Mutating a minibinder against a Methylococcales CBS domain protein

A phenylalanine on one of the target's helices was the most distinctive residue of this site, the lone aromatic ring among methionines, small nonpolar residues and a few charges. The target was a CBS domain-containing protein from Methylococcales, possibly just one domain of it, and the binder was a helical design of 69 residues.

Target sequence: MLTKIKVSDYMSTTLVTFTESTNIFEAIKTMVKARITSAPVLNETGQIVGIFSERDCMNIAIDATYNQVMGGSVGEYMSSKVVSIKAESSILEVANRFNSSNIRSFPVYDDDGFVGMISRTDVLRAIAAF

Starting binder: SEREEERELAEALLPLLRRIKREARRQGFSEEELRGILEFFLRILERNFEEYPDYREVVRRMRRVVREQ

All structures and binding effects here are computed estimates that only experiments could confirm. At the start, the binder's first helix lay along target Phe25, Ala61, Gln68 and Met70, and its second covered target Ile28, Val32, Glu54, Cys57 and Met58. Every mutation was made in the binder, on the current lead, which initially was the starting design.

With p.Ala12Ser + p.Arg47Phe in trial 1, predicted binding stayed put. Binder Ala12 had only grazed target Thr65, and serine made no steady contact. Binder Arg47 gave up its salt bridge to target Glu54, while the new phenylalanine leaned against target Arg104. That contact may have offset the lost charge pair. Neither mutation was kept.

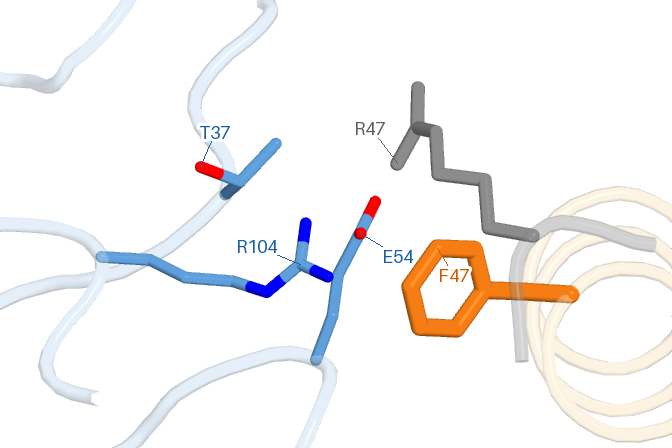
Binder p.Arg47Phe near target Thr37, Glu54 and Arg104, with the old side chain gray, the new one orange and target residues blue. Only one of the repeated predictions is pictured each time, with dashes for its possible hydrogen bonds; some don't hold up in repeat predictions, and the text doesn't count them.

For p.Leu13Thr + p.Phe40Ile in trial 2, the computed binding outlook was negative, and the pair was dropped. Binder Leu13 had no steady target contact, whereas Phe40 had spread across target Ile28, Met31, Val32, Glu54 and Cys57. The variant could not be placed reliably. Isoleucine may have been too short to replace the ring, though threonine could also have weakened the first helix.

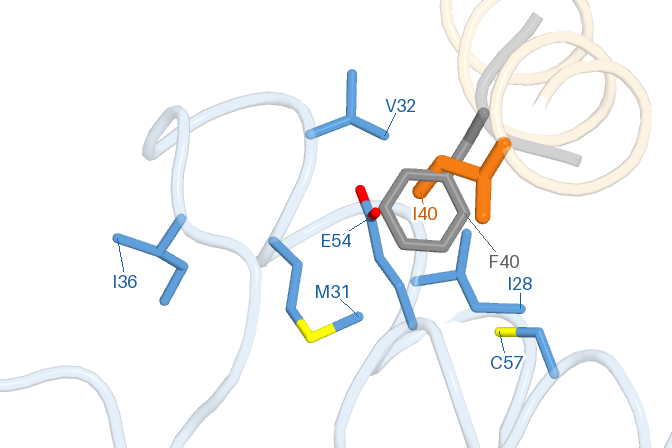
Binder p.Phe40Ile with target Ile28, Met31, Val32, Glu54 and Cys57.

Trial 3 combined p.Ile20His + p.Ile37Glu, and modelled binding was lower. Binder Ile20 had rested on target Phe25 and Met70, and Ile37 on target Ile28. No trustworthy pose emerged, but both mutations put polar groups where hydrocarbon had met a greasy surface, a plausible cost in either place. The lead was unchanged.

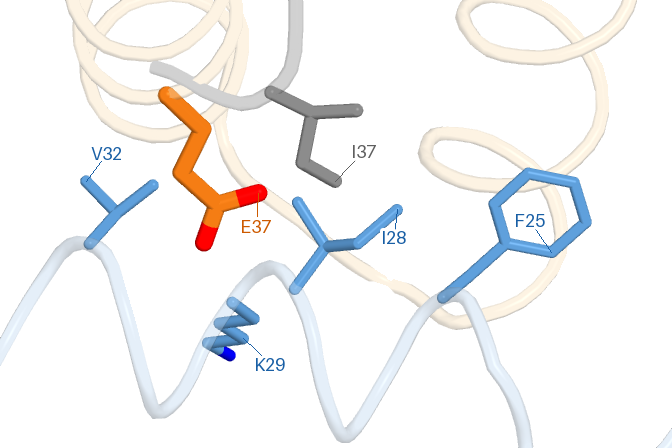
Binder p.Ile37Glu with target Phe25, Ile28, Lys29 and Val32.

Variant p.Gln27Glu + p.Phe40Tyr, in trial 4, had decreased predicted affinity relative to the current lead and was discarded. Binder Gln27 had lain against target Phe25, and Phe40 in the patch around target Ile28 and Cys57. The new pose was uncertain. Either a charge beside the target's ring or a hydroxyl in that largely nonpolar patch could have been responsible.

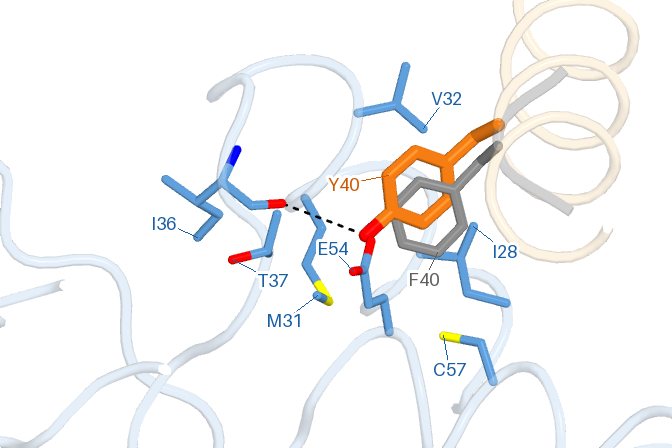
Binder p.Phe40Tyr with target Ile28, Met31, Val32, Glu54 and Cys57.

When trial 5 made p.Arg19Glu alone, expected binding stayed about where it was. Binder Arg19 had hydrogen-bonded to target Gln68 and touched Met70. Surviving a charge reversal suggested that the arginine contributed little, although the glutamate's placement was too doubtful to interpret. The starting design remained the lead.

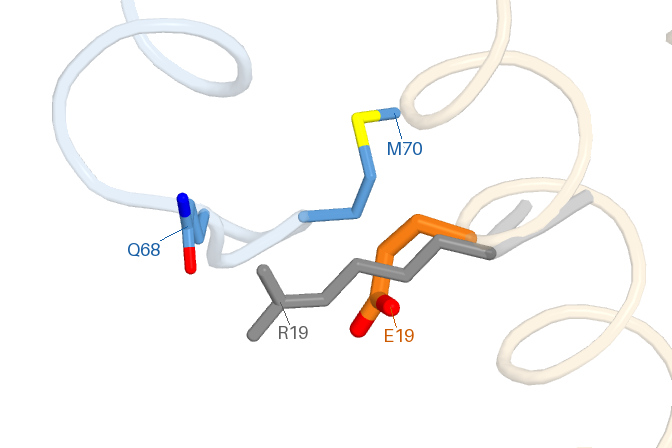
Binder p.Arg19Glu beside target Gln68 and Met70.

Trial 6 tried p.Glu33Asp, and the predicted binding outlook was positive. Binder Glu33 had simply rested against target Lys29; aspartate kept that contact and added a salt bridge to it. The shorter side chain presumably held the same charge in a better position. Binder Ala24 also settled against target Phe25. This became the current lead.

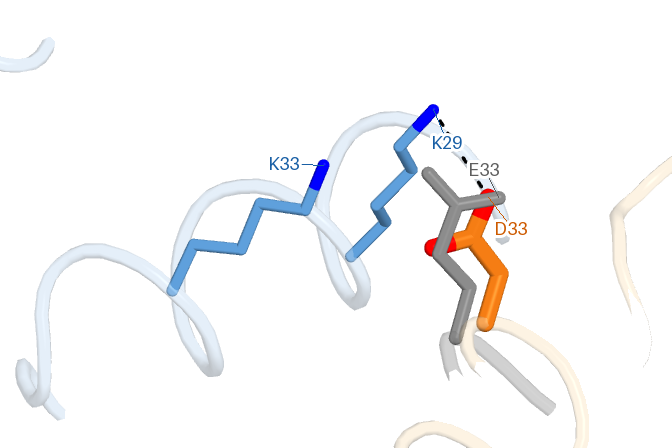
Binder p.Glu33Asp with target Lys29 and Lys33.

For p.Arg19Leu + p.Ile44Leu in trial 7, computed binding was higher. In the current lead, binder Arg19 had hydrogen-bonded to the backbone of target Ala64 and touched Met70. Leucine instead nestled among target Ala64, Gln68, Val69 and Met70, a mostly nonpolar corner. Binder Leu44 kept isoleucine's contacts with target Cys57 and Met58 but left Glu54, and binder Arg47 no longer sat near the like charge of target Arg104. Any of these could have helped, and both mutations were carried forward.

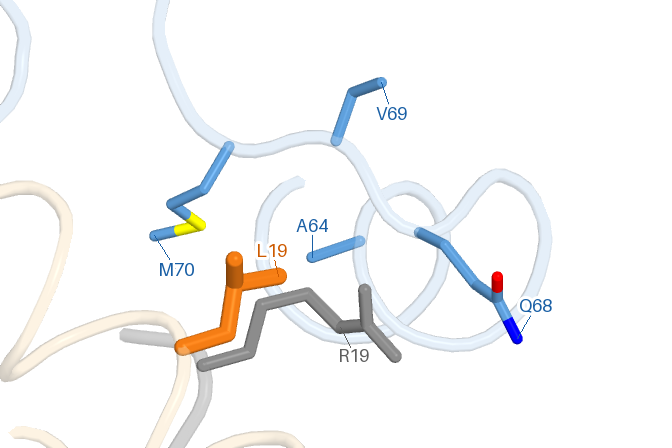
Binder p.Arg19Leu with target Ala64, Gln68, Val69 and Met70.

Variant p.Leu16Glu + p.Gln27Ala, in trial 8, showed sharply decreased predicted affinity and was rejected. Binder Leu16 had covered target Ala61, while Gln27 had hydrogen-bonded to target Asn23 and leaned on Phe25. The complex could not be modelled with confidence. A carboxylate facing alanine would have had no partner, and alanine at position 27 could not supply the side-chain hydrogen bond, so both were suspects.

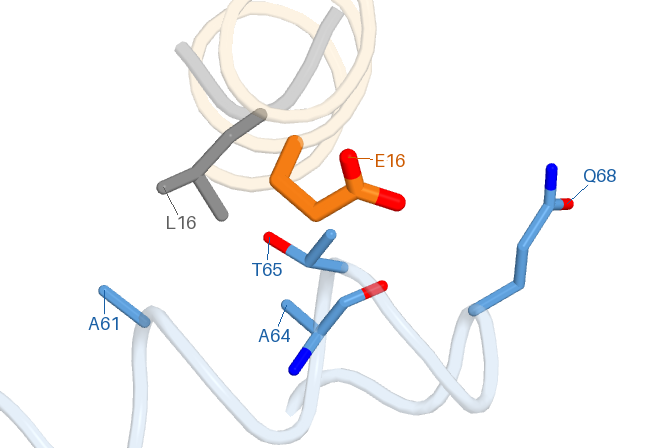
Binder p.Leu16Glu with target Ala61, Ala64, Thr65 and Gln68.

With p.Phe40His + p.Asn48Leu in trial 9, modelled binding went down steeply, so the lead stood. Binder His40 still reached target Ile28, Val32 and Cys57 but lost phenylalanine's contacts with Met31 and Glu54. Binder Leu48 only brushed target Met58, against which Asn48 had rested. A smaller, more polar ring probably suited the patch poorly, although Phe40 was never replaced on its own.

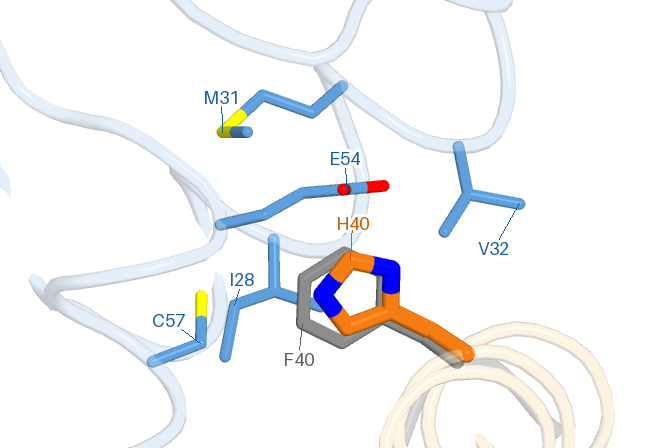
Binder p.Phe40His with target Ile28, Met31, Val32, Glu54 and Cys57.

The computed outlook for p.Arg3Glu, in trial 10, was neutral. Neither residue made steady target contact from this spot near the binder's N-terminus, which probably explained why reversing the charge mattered so little. It was not kept.

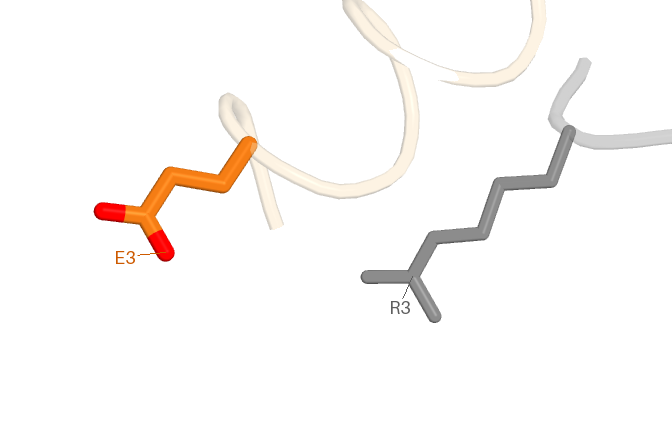
Binder p.Arg3Glu, with the old binder laid onto the new pose and no target residue close enough to draw.

For p.Ile20Val in trial 11, predicted binding was steady. Valine touched target Met70 just as binder Ile20 had, though binder Phe41 lost contact with target Cys57. A slightly smaller hydrophobic residue apparently sufficed, but the lead retained isoleucine.

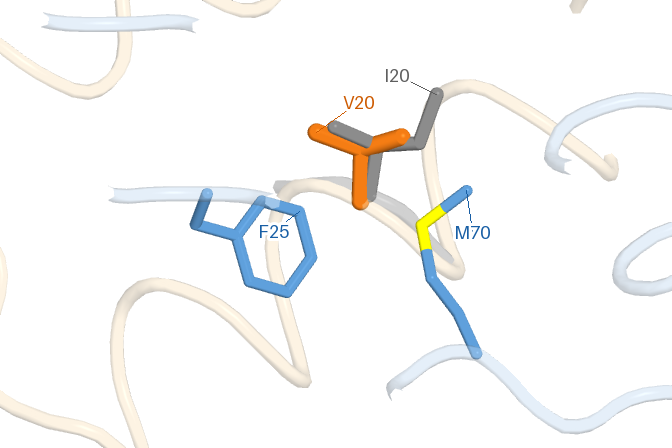
Binder p.Ile20Val with target Phe25 and Met70.

Variant p.Glu23Phe + p.Leu44Glu, in trial 12, had decreased computed affinity and was set aside. Binder Glu23 had lain across target Phe25 and Met70. Phenylalanine turned toward target Ala64, Gln68, Val69 and Met70, and binder Leu19 lost the last two of those, as if displaced. Binder Glu44 gave up leucine's contact with target Met58 and formed a salt bridge to Arg104, but also sat near the like charge of Glu54. Repulsion, crowding or the loss of binder Gln27's hydrogen bond to target Asn23 may have outweighed the new bridge.

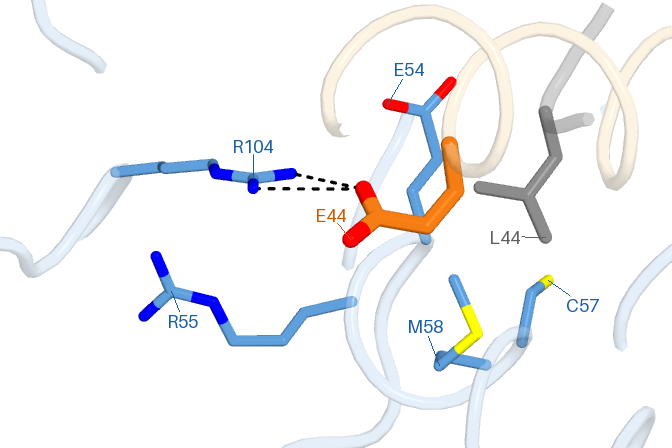
Binder p.Leu44Glu with target Glu54, Arg55, Cys57, Met58 and Arg104.

When p.Ala24Val + p.Leu44His went into the binder in trial 13, expected binding held level. Binder Val24 made firmer contact with target Phe25 than alanine had. His44 kept target Met58 and exchanged Cys57 for Glu54 and Arg55. Position 44 seemed to border polar ground and tolerate some polarity, unless valine masked a loss. Neither was adopted.

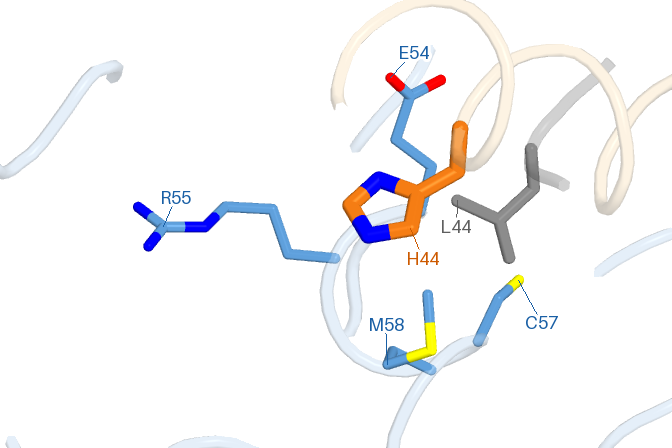
Binder p.Leu44His with target Glu54, Arg55, Cys57 and Met58.

For p.Glu23Leu + p.Gln27Phe in trial 14, the predicted outlook was strongly negative. Binder Leu23 touched target Phe25 and Met70, as glutamate had. Phe27 stayed on target Phe25 but could not make glutamine's hydrogen bond to Asn23. Meanwhile binder Leu19 and Ile20 both lost target Met70, and Leu19 also lost Val69. The extra hydrophobic bulk seemed to disturb the first helix's seating, and the pair was dropped.

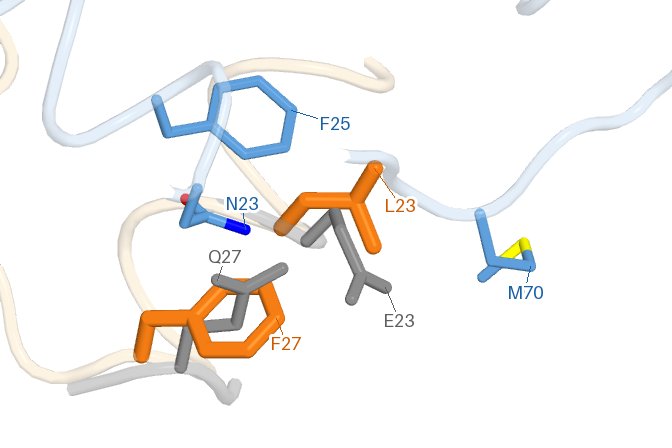
Binder p.Glu23Leu + p.Gln27Phe with target Asn23, Phe25 and Met70.

Trial 15 paired p.Phe29Trp + p.Leu44Tyr, and modelled binding was much lower. Binder Phe29, in the loop between the first two helices, had touched target Phe25, Glu26 and Lys29; tryptophan kept only Phe25. Binder Tyr44 retained target Met58 but traded Cys57 for Glu54. The binder shifted on the target, and its Gln27 lost the hydrogen bond to target Asn23. One or both rings were probably too large, and the lead stayed as it was.

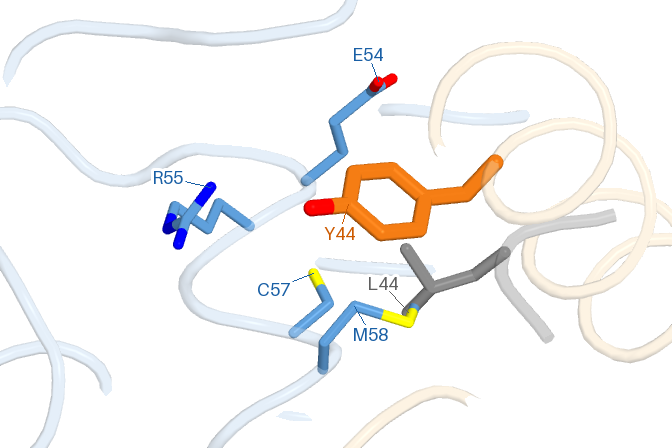
Binder p.Leu44Tyr with target Glu54, Arg55, Cys57 and Met58.

Variant p.Leu44Val, in trial 16, roughly matched the current lead in predicted affinity. Valine preserved leucine's contacts with target Cys57 and Met58 and added Glu54, while binder Arg43 gained a salt bridge to that glutamate. The position evidently had some latitude among aliphatic side chains. Leucine stayed.

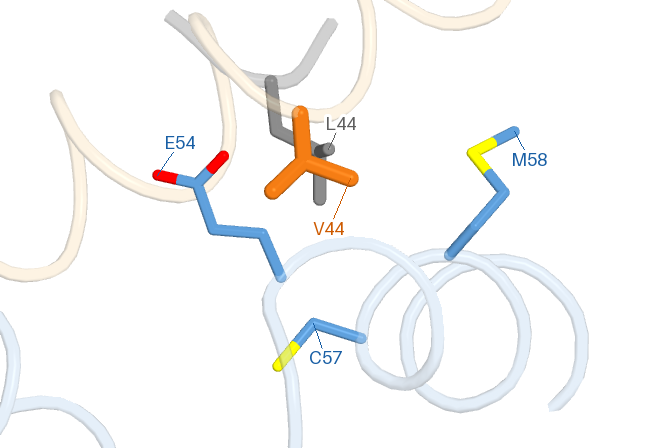
Binder p.Leu44Val with target Glu54, Cys57 and Met58.

With p.Pro15Ala + p.Val58Leu in trial 17, computed binding went up. Neither binder position had steady target contact before or after, although binder Phe49 picked up target Met58. Removing a proline from the first helix and putting helix-friendly leucine in the third may have steadied the fold, but the contacts did not establish a cause. Both joined the lead.

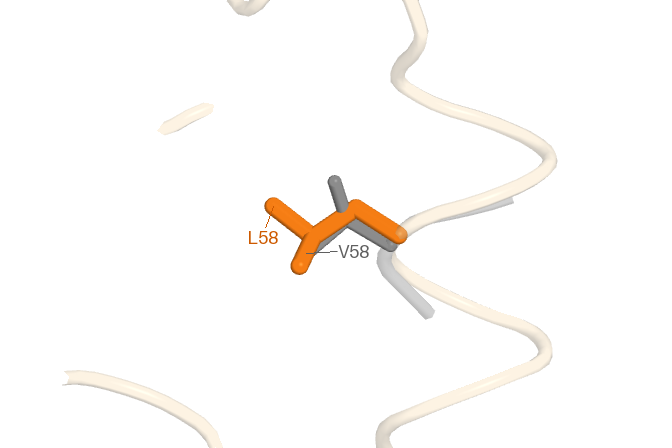
Binder p.Val58Leu, with no target residue close enough to draw.

For p.Leu42Val + p.Glu46Ala in trial 18, the predicted outlook was positive, and both were kept. These positions on the binder's second helix made no steady target contact in either form. Binder Ala24 came back against target Phe25, while Leu19 lost target Val69 and Phe41 lost target Cys57 and Ala61. Those changes did not explain the gain.

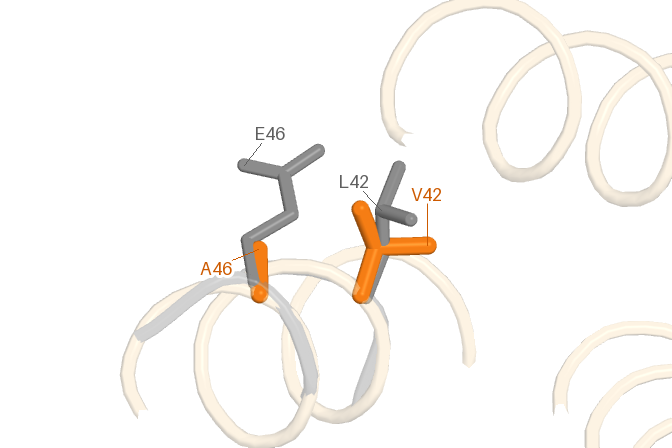
Binder p.Leu42Val + p.Glu46Ala, with no target residue close enough to draw.

That last variant was the best overall, carrying p.Pro15Ala + p.Arg19Leu + p.Glu33Asp + p.Leu42Val + p.Ile44Leu + p.Glu46Ala + p.Val58Leu. Its interface was modelled confidently, and its predicted binding was far better than that of the starting design.

Final binder: SEREEERELAEALLALLRLIKREARRQGFSEEDLRGILEFFVRLLARNFEEYPDYRELVRRMRRVVREQ

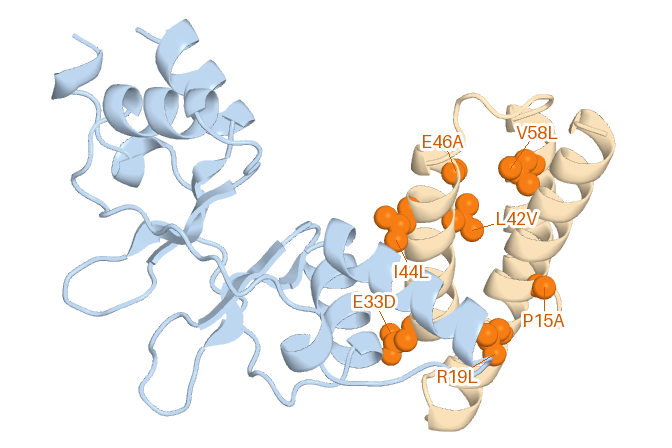
The whole final complex, with the target pale blue, the binder pale orange and the side chains that differ from the start as orange spheres.

Overall, the predictions favored a hydrophobic center with polar partners at its edges. On the binder, that meant Phe40 over target Ile28, Val32 and Cys57, supported by Ile37 and Phe41, with Phe29 against target Phe25. They favored leucine at position 19 by target Ala64 and Gln68, isoleucine or valine at 20 by target Met70, and a modest aliphatic residue at 44 beside Leu45 over target Met58. At the rim, the clearest preference was for Asp33, which finally paired with target Lys29 and Lys33. Binder Gln27 kept its hydrogen bond to target Asn23, while Arg47's bridge to target Glu54 appeared replaceable.

The predictions disfavored variants that replaced binder Phe40, put acids at hydrophobic positions 16, 37 or 44, or added bulky hydrophobic residues at 23, 27 or 29. Those warnings all came from paired mutations, so individual blame remained uncertain. Away from the interface, the models also favored changes such as the pair that removed a helical proline, suggesting that the fold behind the contacts deserved attention too.